# Substitutions in a minibinder against an AcrR family regulator

The target, an AcrR family transcriptional regulator from Pseudomonadota: MTDLRILRTKHAIRTAFLELLETQEFKQISVQDIADKAMINRNTFYKHYSGKSALASEMIADFKAEYAAMLQKRLATPNVTEAMQELAQGLFQKRRQLLALWKIDTRRHHLYQDMETMIKQTFIRQANNTFPDKTTDWDYQATLFAVNVLTTARYYFERDLIPPFPQVFHQWREMFAVMGVKI

The starting binder, 73 residues long: MLNLTSEELLEIAREIVEPLFSKGYTLEEALEIAIEKLVYGDDSYDDEELIDDGIEYVKFFIEEAYKEYKASQ

Computed backbone of the complex, before any changes:
């Protein structure tokens, strides 16, 4: 009974917080706002979290753990286009949570930048494994790749669409053709 | 304050406010004293985000202690 009630309460709090983030800035959300939307009193909220910062920290940490697992599965898949499409499909199921948590950008909580760093680090590991004898500084290419991936995800998820990575890679190349760059 | 249970925080709130209310301080005066002591006087509140949470948190428990005090009179 107690464990089941705790799970229901945390779920209600998290759902309420995500719904508020869709329409309000993180700074403007109060514990009272969350409690009211979750249909609990503030004492119940404070049994689980000391404030909205603790709630955000837990939710972001949980999301990062899930995303890290998705990145590991991507690395284990030999075909990059297929791997990226599978990752996009998995993230799409979590798109409302992702877009809401990305609205939080503070000194303590910055999921978007955390994911950018995770993608960049993964790219560099893959580049070093693929080209072990090359002395290239991959920093710029890793940064560009991470930004492109996250921009692609945001563009399609905001439109309730899964990024079509076969077409997305073609579109990235076509961008250079528009500019007259031969690659 | 960040590592204390709700019950521990309520007890701390009682220890601060009961002497103040017996001396005739208002709730608003007790809140200012408690916030200064428990948030600004606690180094773990080291940025605006945590300070804002701490103020909201302290306010809740001071208000609960006030309700208990009034009910006991």
């Amino acid at each position: 009974m107690t464990d089941l009630r705790i799970l229901r309460t945390k779920h209600a709090i998290r759902t309420a917080f995500l719904e508020l983030l869709e329409t309000q800035e993180f700074k403007q959300i109060s514990v009272q706002d969350i409690a009211d939307k979750a249909m609990i009193n503030r004492n119940t909220f404070y049994k689980h979290y000391s404030g909205k910062s603790a709630l955000a920290s837990e939710m972001i940490a949980d999301f990062k753990a899930e995303y890290a697992a998705m990145l590991q599965k991507r690395l284990a898949t030999p075909n990059v286009t297929e791997a990226m499409q599978e990752l996009a499909q998995g993230l799409f199921q979590k798109r409302r949570q992702l877009l809401a948590l990305w609205k939080i950008d503070t000194r303590r909580h910055h999921l978007y930048q955390d994911m950018e760093t995770m993608i960049k680090q993964t790219f560099i590991r893959q580049a070093n494994n693929t080209f072990p004898d090359k002395t290239t500084d991959w920093d710029y290419q890793a940064t560009l790749f991470a930004v492109n991936v996250l921009t692609t995800a945001r563009y399609y998820f905001e439109r309730d669409l899964i990024p079509p990575f076969p077409q997305v890679f073609h579109q990235w190349r076509e961008m250079f053709a528009v500019m007259g760059v031969k690659i | 304050m960040l590592n204390l249970t709700s019950e521990e925080l309520l007890e701390i709130a009682r220890e601060i406010v009961e002497p103040l209310f017996s001396k005739g301080y208002t709730l608003e005066e007790a809140l200012e004293i408690a916030i200064e002591k428990l948030v600004y006087g606690d180094d773990s509140y080291d940025d605006e985000e945590l300070i804002d949470d701490g103020i909201e948190y302290v306010k809740f428990f001071i208000e609960e202690a006030y309700k208990e005090y009034k009910a006991s009179q």

The target's site ran from F26 to A54, largely on helices, with an additional loop from T106 to H109. The binder faced it mainly with helix 3 and the preceding loop. All structures and outcomes here were computed, and none was tested experimentally.

## D to S at position 53 and Y to R at 57

This variant was expected to be a much weaker binder than the start, and had no reliable pose. Binder D53 had hydrogen bonded to the backbone of target K52 and S53, while binder Y57 lay against target Y46 and S50. Either substitution could have been responsible.

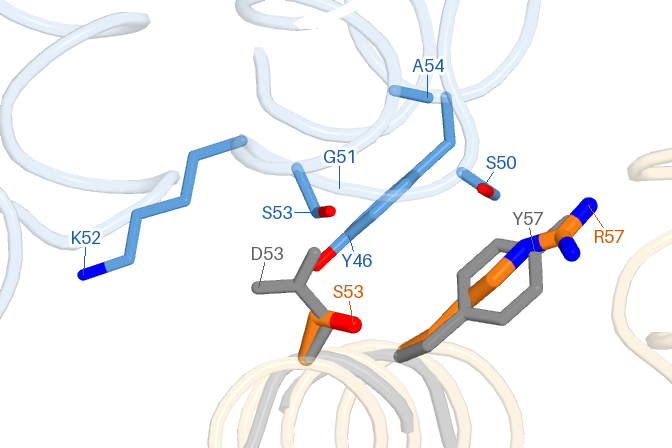
D to S at 53 and Y to R at 57, overlaid on the earlier pose near target Y46 and S50 to A54, with old side chains gray, new ones orange and target residues blue. Only one of the repeated predictions is pictured each time, with dashes for its possible hydrogen bonds; the text counts only contacts that most of the models share.

## L to Y at position 2, L to V at 50 and F to W at 61

The prediction was for a weaker binder. The new tyrosine packed against target S50, and the valine kept leucine's contact with target R108. However, tryptophan only grazed target Y46, where binder F61 had packed, so the larger ring may have fitted poorly.

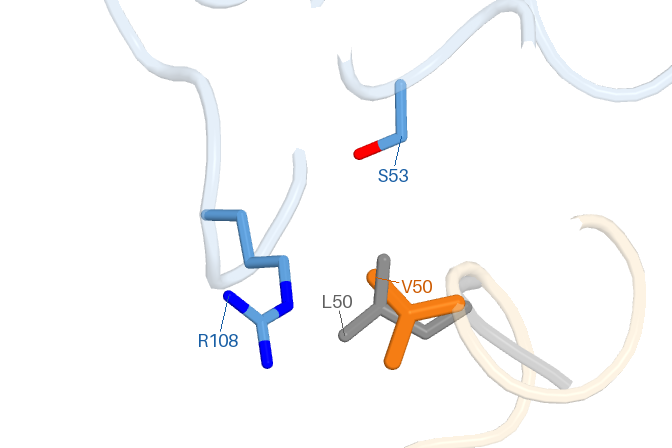
L to V at 50, with target S53 and R108.

## L to I at position 2, S to W at 6 and F to L at 60

A far weaker binder was expected, with no dependable placement. Binder F60 had rested on target R42, N43 and Y46, a surface leucine might cover less well. Tryptophan could also have crowded target Y46 and K47, which binder S6 had just brushed.

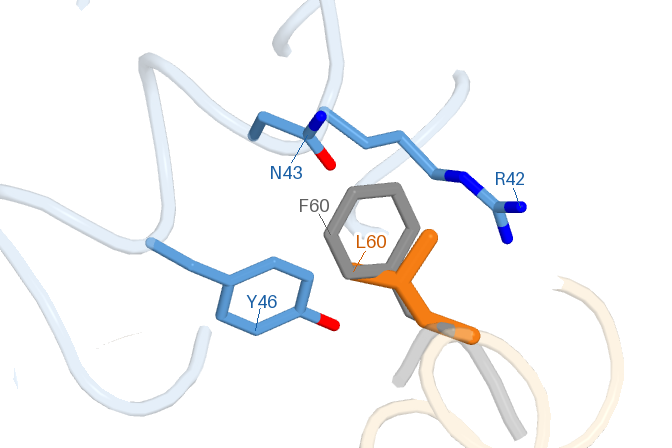
F to L at 60, with target R42, N43 and Y46.

## E to V at position 48, E to Q at 56 and F to Y at 60

This combination was expected to be a weaker binder, and its pose was uncertain. It removed the carboxylates that had paired with target K27 and hydrogen bonded to target V31's backbone, and added a hydroxyl to binder F60. Their effects could not be separated.

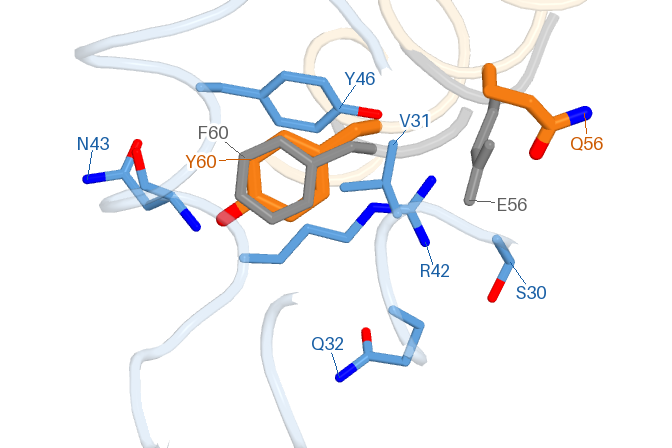
F to Y at 60 and E to Q at 56, with target S30 to Q32, R42, N43 and Y46.

## S to A at position 6 and D to S at 46

Again, a weaker binder was predicted. Binder D46 had formed a salt bridge with target R108, which the uncharged serine hardly reached. Alanine at 6 made no lasting contact, but the lost charge pair seemed the likelier cost.

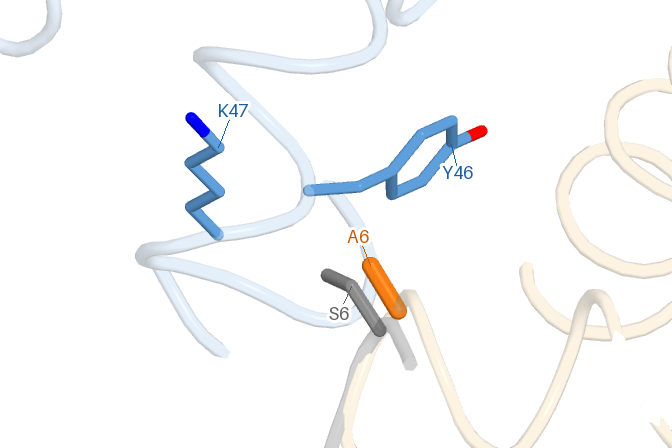
S to A at 6, with target Y46 and K47.

## S to A at position 6 and D to A at 53

The variant was expected to be a much weaker binder and could not be placed reliably. Target K52 and S53 begin a helix, where exposed backbone NH groups typically welcome a carboxylate. Alanine could not supply binder D53's hydrogen bonds there, a plausible cause.

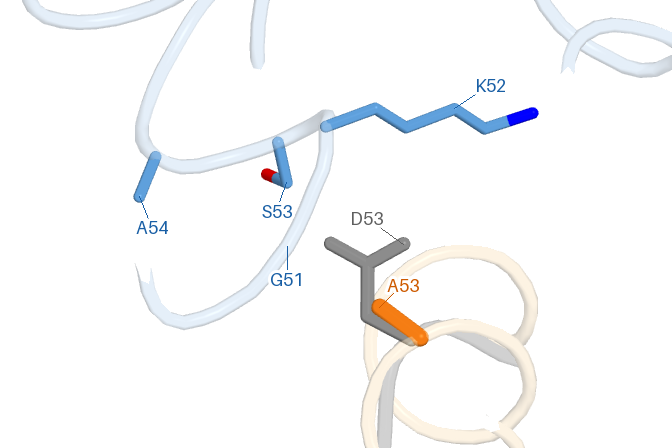
D to A at 53, overlaid on the earlier pose beside target G51 to A54.

## Y to R at position 57 and S to A at 72

This pair was expected to be a far stronger binder and became the best design so far, with both substitutions carried forward. Arginine packed against target Y46 and S50, as tyrosine had, while binder position 72 stayed off the interface. Arginine can stack on aromatic rings and alanine favors helices, but the contacts did not explain the gain. The result did point to the loss of binder D53 as the first variant's problem.

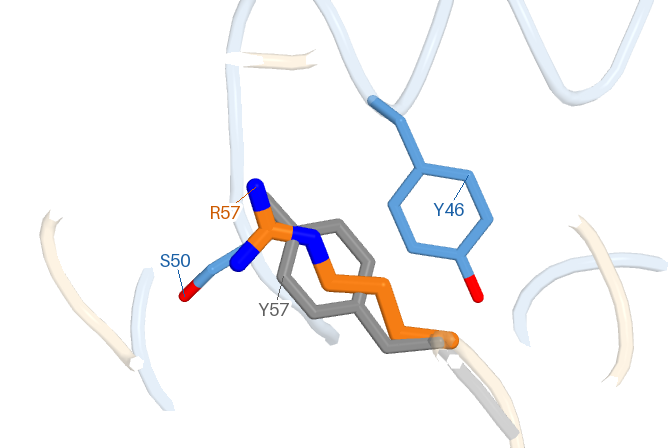
Y to R at 57, with target Y46 and S50.

## E to D at position 49, F to I at 60 and F to V at 61

Against the new best design, a much weaker binder was predicted, with no trustworthy pose. Binder E49 had hydrogen bonded to target S53, T106 and H109, a span aspartate may be too short to cover. Both aromatic rings against target Y46 went too.

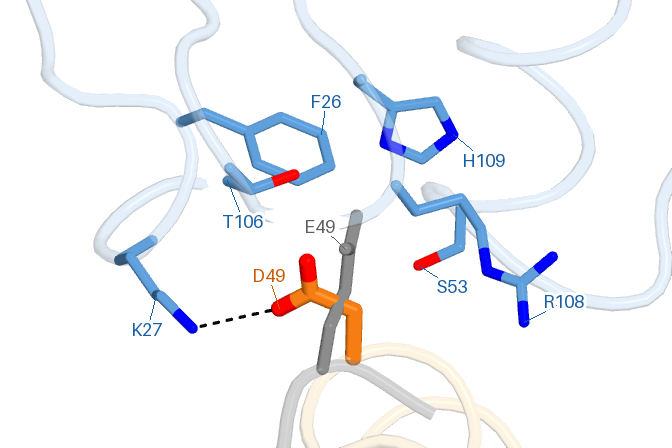
E to D at 49, with target F26, K27, S53, T106, R108 and H109.

## D to G at position 46, D to E at 47 and E to D at 56

These gave what was expected to be a far weaker binder. Glycine lost the salt bridge to target R108, and glutamate at 47 kept its own but lost target R107. Aspartate at 56 no longer reached target S30 or V31, suggesting that length mattered as well as charge.

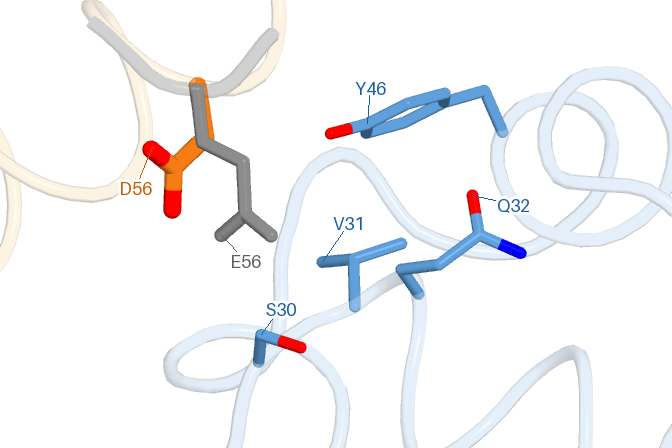
E to D at 56, with target S30 to Q32 and Y46.

## E to S at position 56 and F to I at 60

The expectation was a much weaker binder, and no pose was convincing. Serine probably could not reach target V31's backbone as binder E56 had, and isoleucine lacked the flat ring that had covered target R42, N43 and Y46.

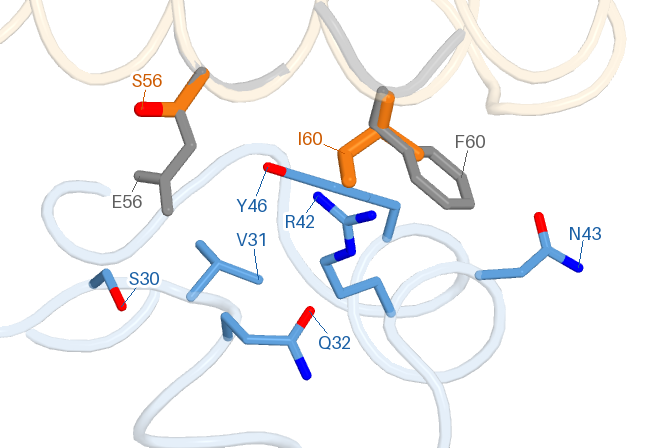
F to I at 60 and E to S at 56, overlaid on the earlier pose near target S30 to Q32, R42, N43 and Y46.

## S to A at position 6, L to A at 9 and G to A at 41

This variant was expected to be a stronger binder, and all three alanines were kept in the best design so far. Binder S6, by now hydrogen bonded to target Y46's backbone, gave way to a methyl group packed on target Y46 and K47. The other two made no steady target contact, though replacing glycine may have stabilized binder helix 2.

The gain came although binder E63 lost its salt bridge to target R42 and binder D47 its packing on target R108. Alanine at 6 had also appeared in two weaker variants, so it could not be credited alone.

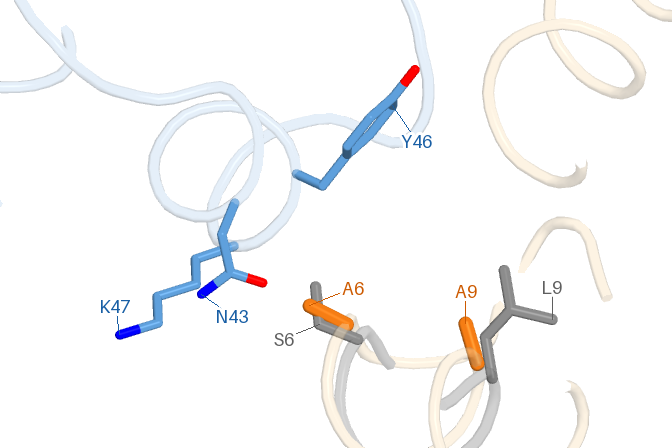
S to A at 6 and L to A at 9, with target N43, Y46 and K47.

## L to V at position 2, E to K at 48 and E to Q at 56

A far weaker binder was expected than the best design so far. Lysine broke binder E48's salt bridge with target K27 and may have repelled it. Glutamine kept the hydrogen bond to target V31 but lost the packing on target S30 and V31. Position 2 stayed marginal.

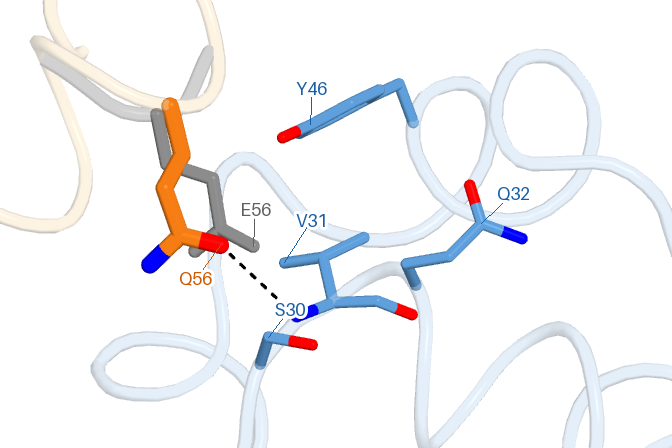
E to Q at 56, with target S30 to Q32 and Y46.

## S to D at position 22, K to R at 37 and D to N at 46

This was predicted to be a weaker binder. Only binder position 46 touched the target, and asparagine turned its salt bridge with target R108 into a hydrogen bond. As with serine and glycine there, the missing charge was a likely cost.

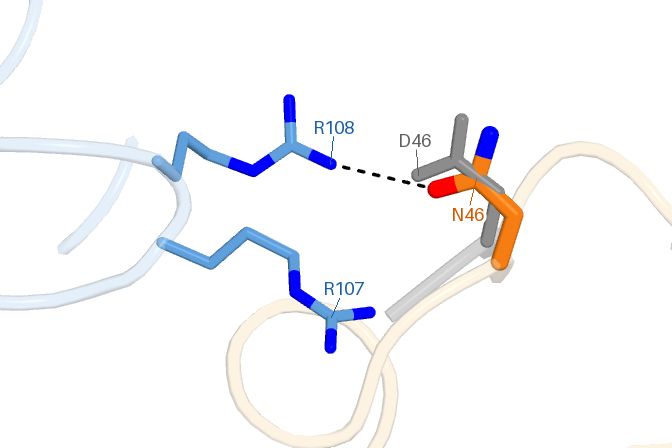
D to N at 46, with target R107 and R108.

## N to G at position 3, E to K at 18 and I to E at 51

Expected binding was essentially unchanged, and the substitutions were not kept. None of these binder positions had a steady target contact before or after, which probably explained the tolerance.

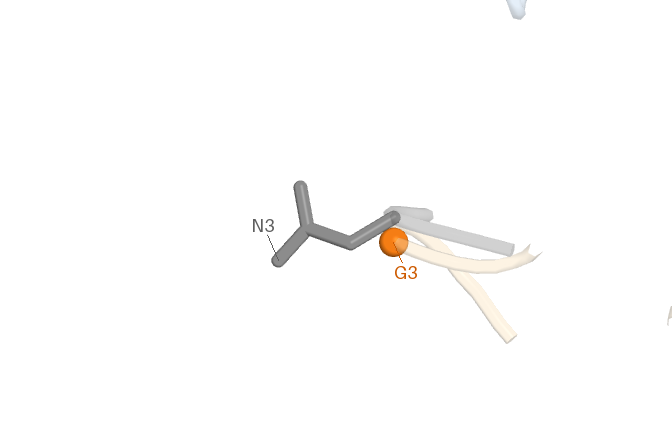
N to G at 3, with no target residue near enough to draw.

## I to V at position 12 and D to A at 52

The variant was expected to be about as strong a binder and was not adopted. Position 12 was off the interface, and binder D52 had only skimmed target K27. Binder E63 regained its salt bridge with target R42, without evident net benefit.

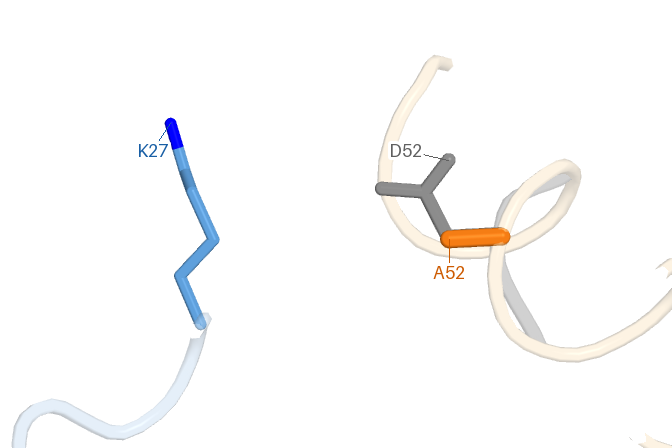
D to A at 52, with target K27.

## D to S at position 47, D to S at 53 and F to N at 60

A much weaker binder was predicted, lacking a reliable pose. Together these removed a salt bridge to target R108, the carboxylate at the backbone of target K52 and S53, and the ring against target R42, N43 and Y46. Any of these losses could have mattered.

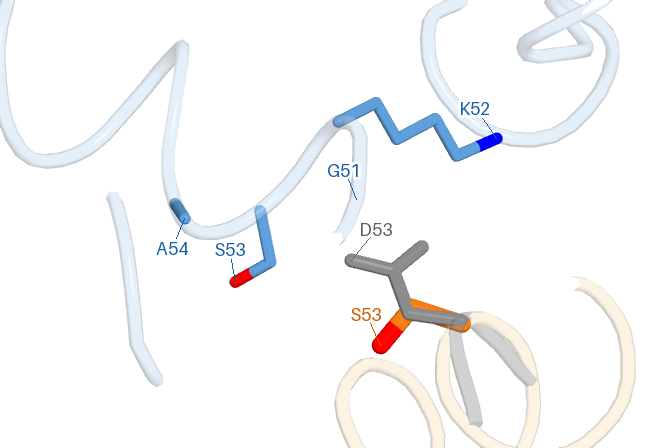
D to S at 53, overlaid on the earlier pose beside target G51 to A54.

## E to S at position 48, D to N at 52 and F to H at 61

This set was expected to be a far weaker binder. Serine gave up the salt bridge with target K27, and the smaller, more polar histidine scarcely met target Y46. Since binder position 52 had tolerated alanine, those two losses were the likelier causes.

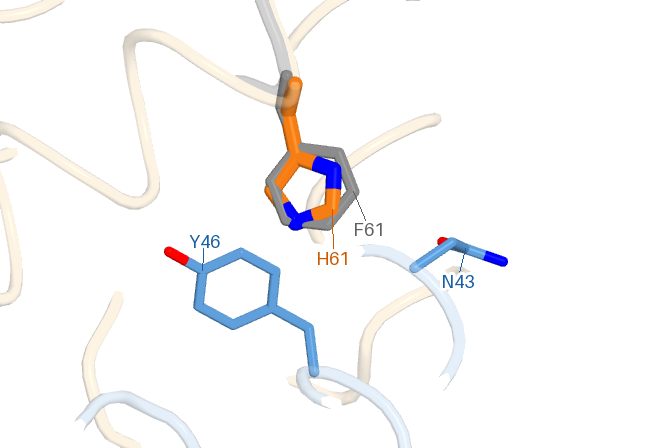
F to H at 61, with target N43 and Y46.

## D to R at position 47 and E to Q at 56

The prediction was a much weaker binder. Arginine lost the salt bridge to target R108, plausibly through repulsion, and glutamine again kept only its hydrogen bond to target V31. Binder L2 gained contact with target S50, but binder E49 lost its packing on target F26 and its hydrogen bond to target S53.

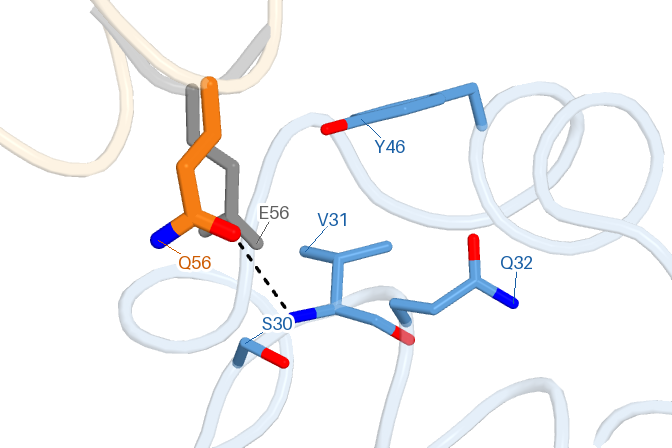
E to Q at 56, with target S30 to Q32 and Y46.

## The final design and what the target wants

The best design overall: MLNLTAEEALEIAREIVEPLFSKGYTLEEALEIAIEKLVYADDSYDDEELIDDGIERVKFFIEEAYKEYKAAQ

It carried Y to R at position 57 and alanines at 6, 9, 41 and 72. It was expected to be a far stronger binder than the start, with a confidently modelled interface.

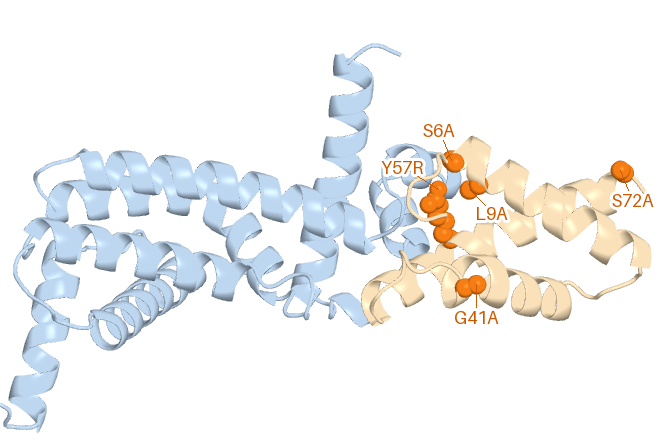
The final complex, with the target pale blue, the binder pale orange and substituted side chains as orange spheres.

Because substitutions always came in groups, single-position preferences remain inferences. The predictions favored an acidic binder face: D46 and D47 for target R108, alongside L50 packing, and E48 for target K27. They also favored long glutamates at binder 49, for target S53, T106 and H109, and at 56, for target S30 and V31, with aspartate at 53 for the backbone of target K52 and S53.

Around target Y46, they favored binder phenylalanines at 60 and 61, arginine at 57 and a small residue at 6. The things to avoid were neutralizing, reversing or shortening the contacting acids, and replacing either phenylalanine, even with another aromatic residue.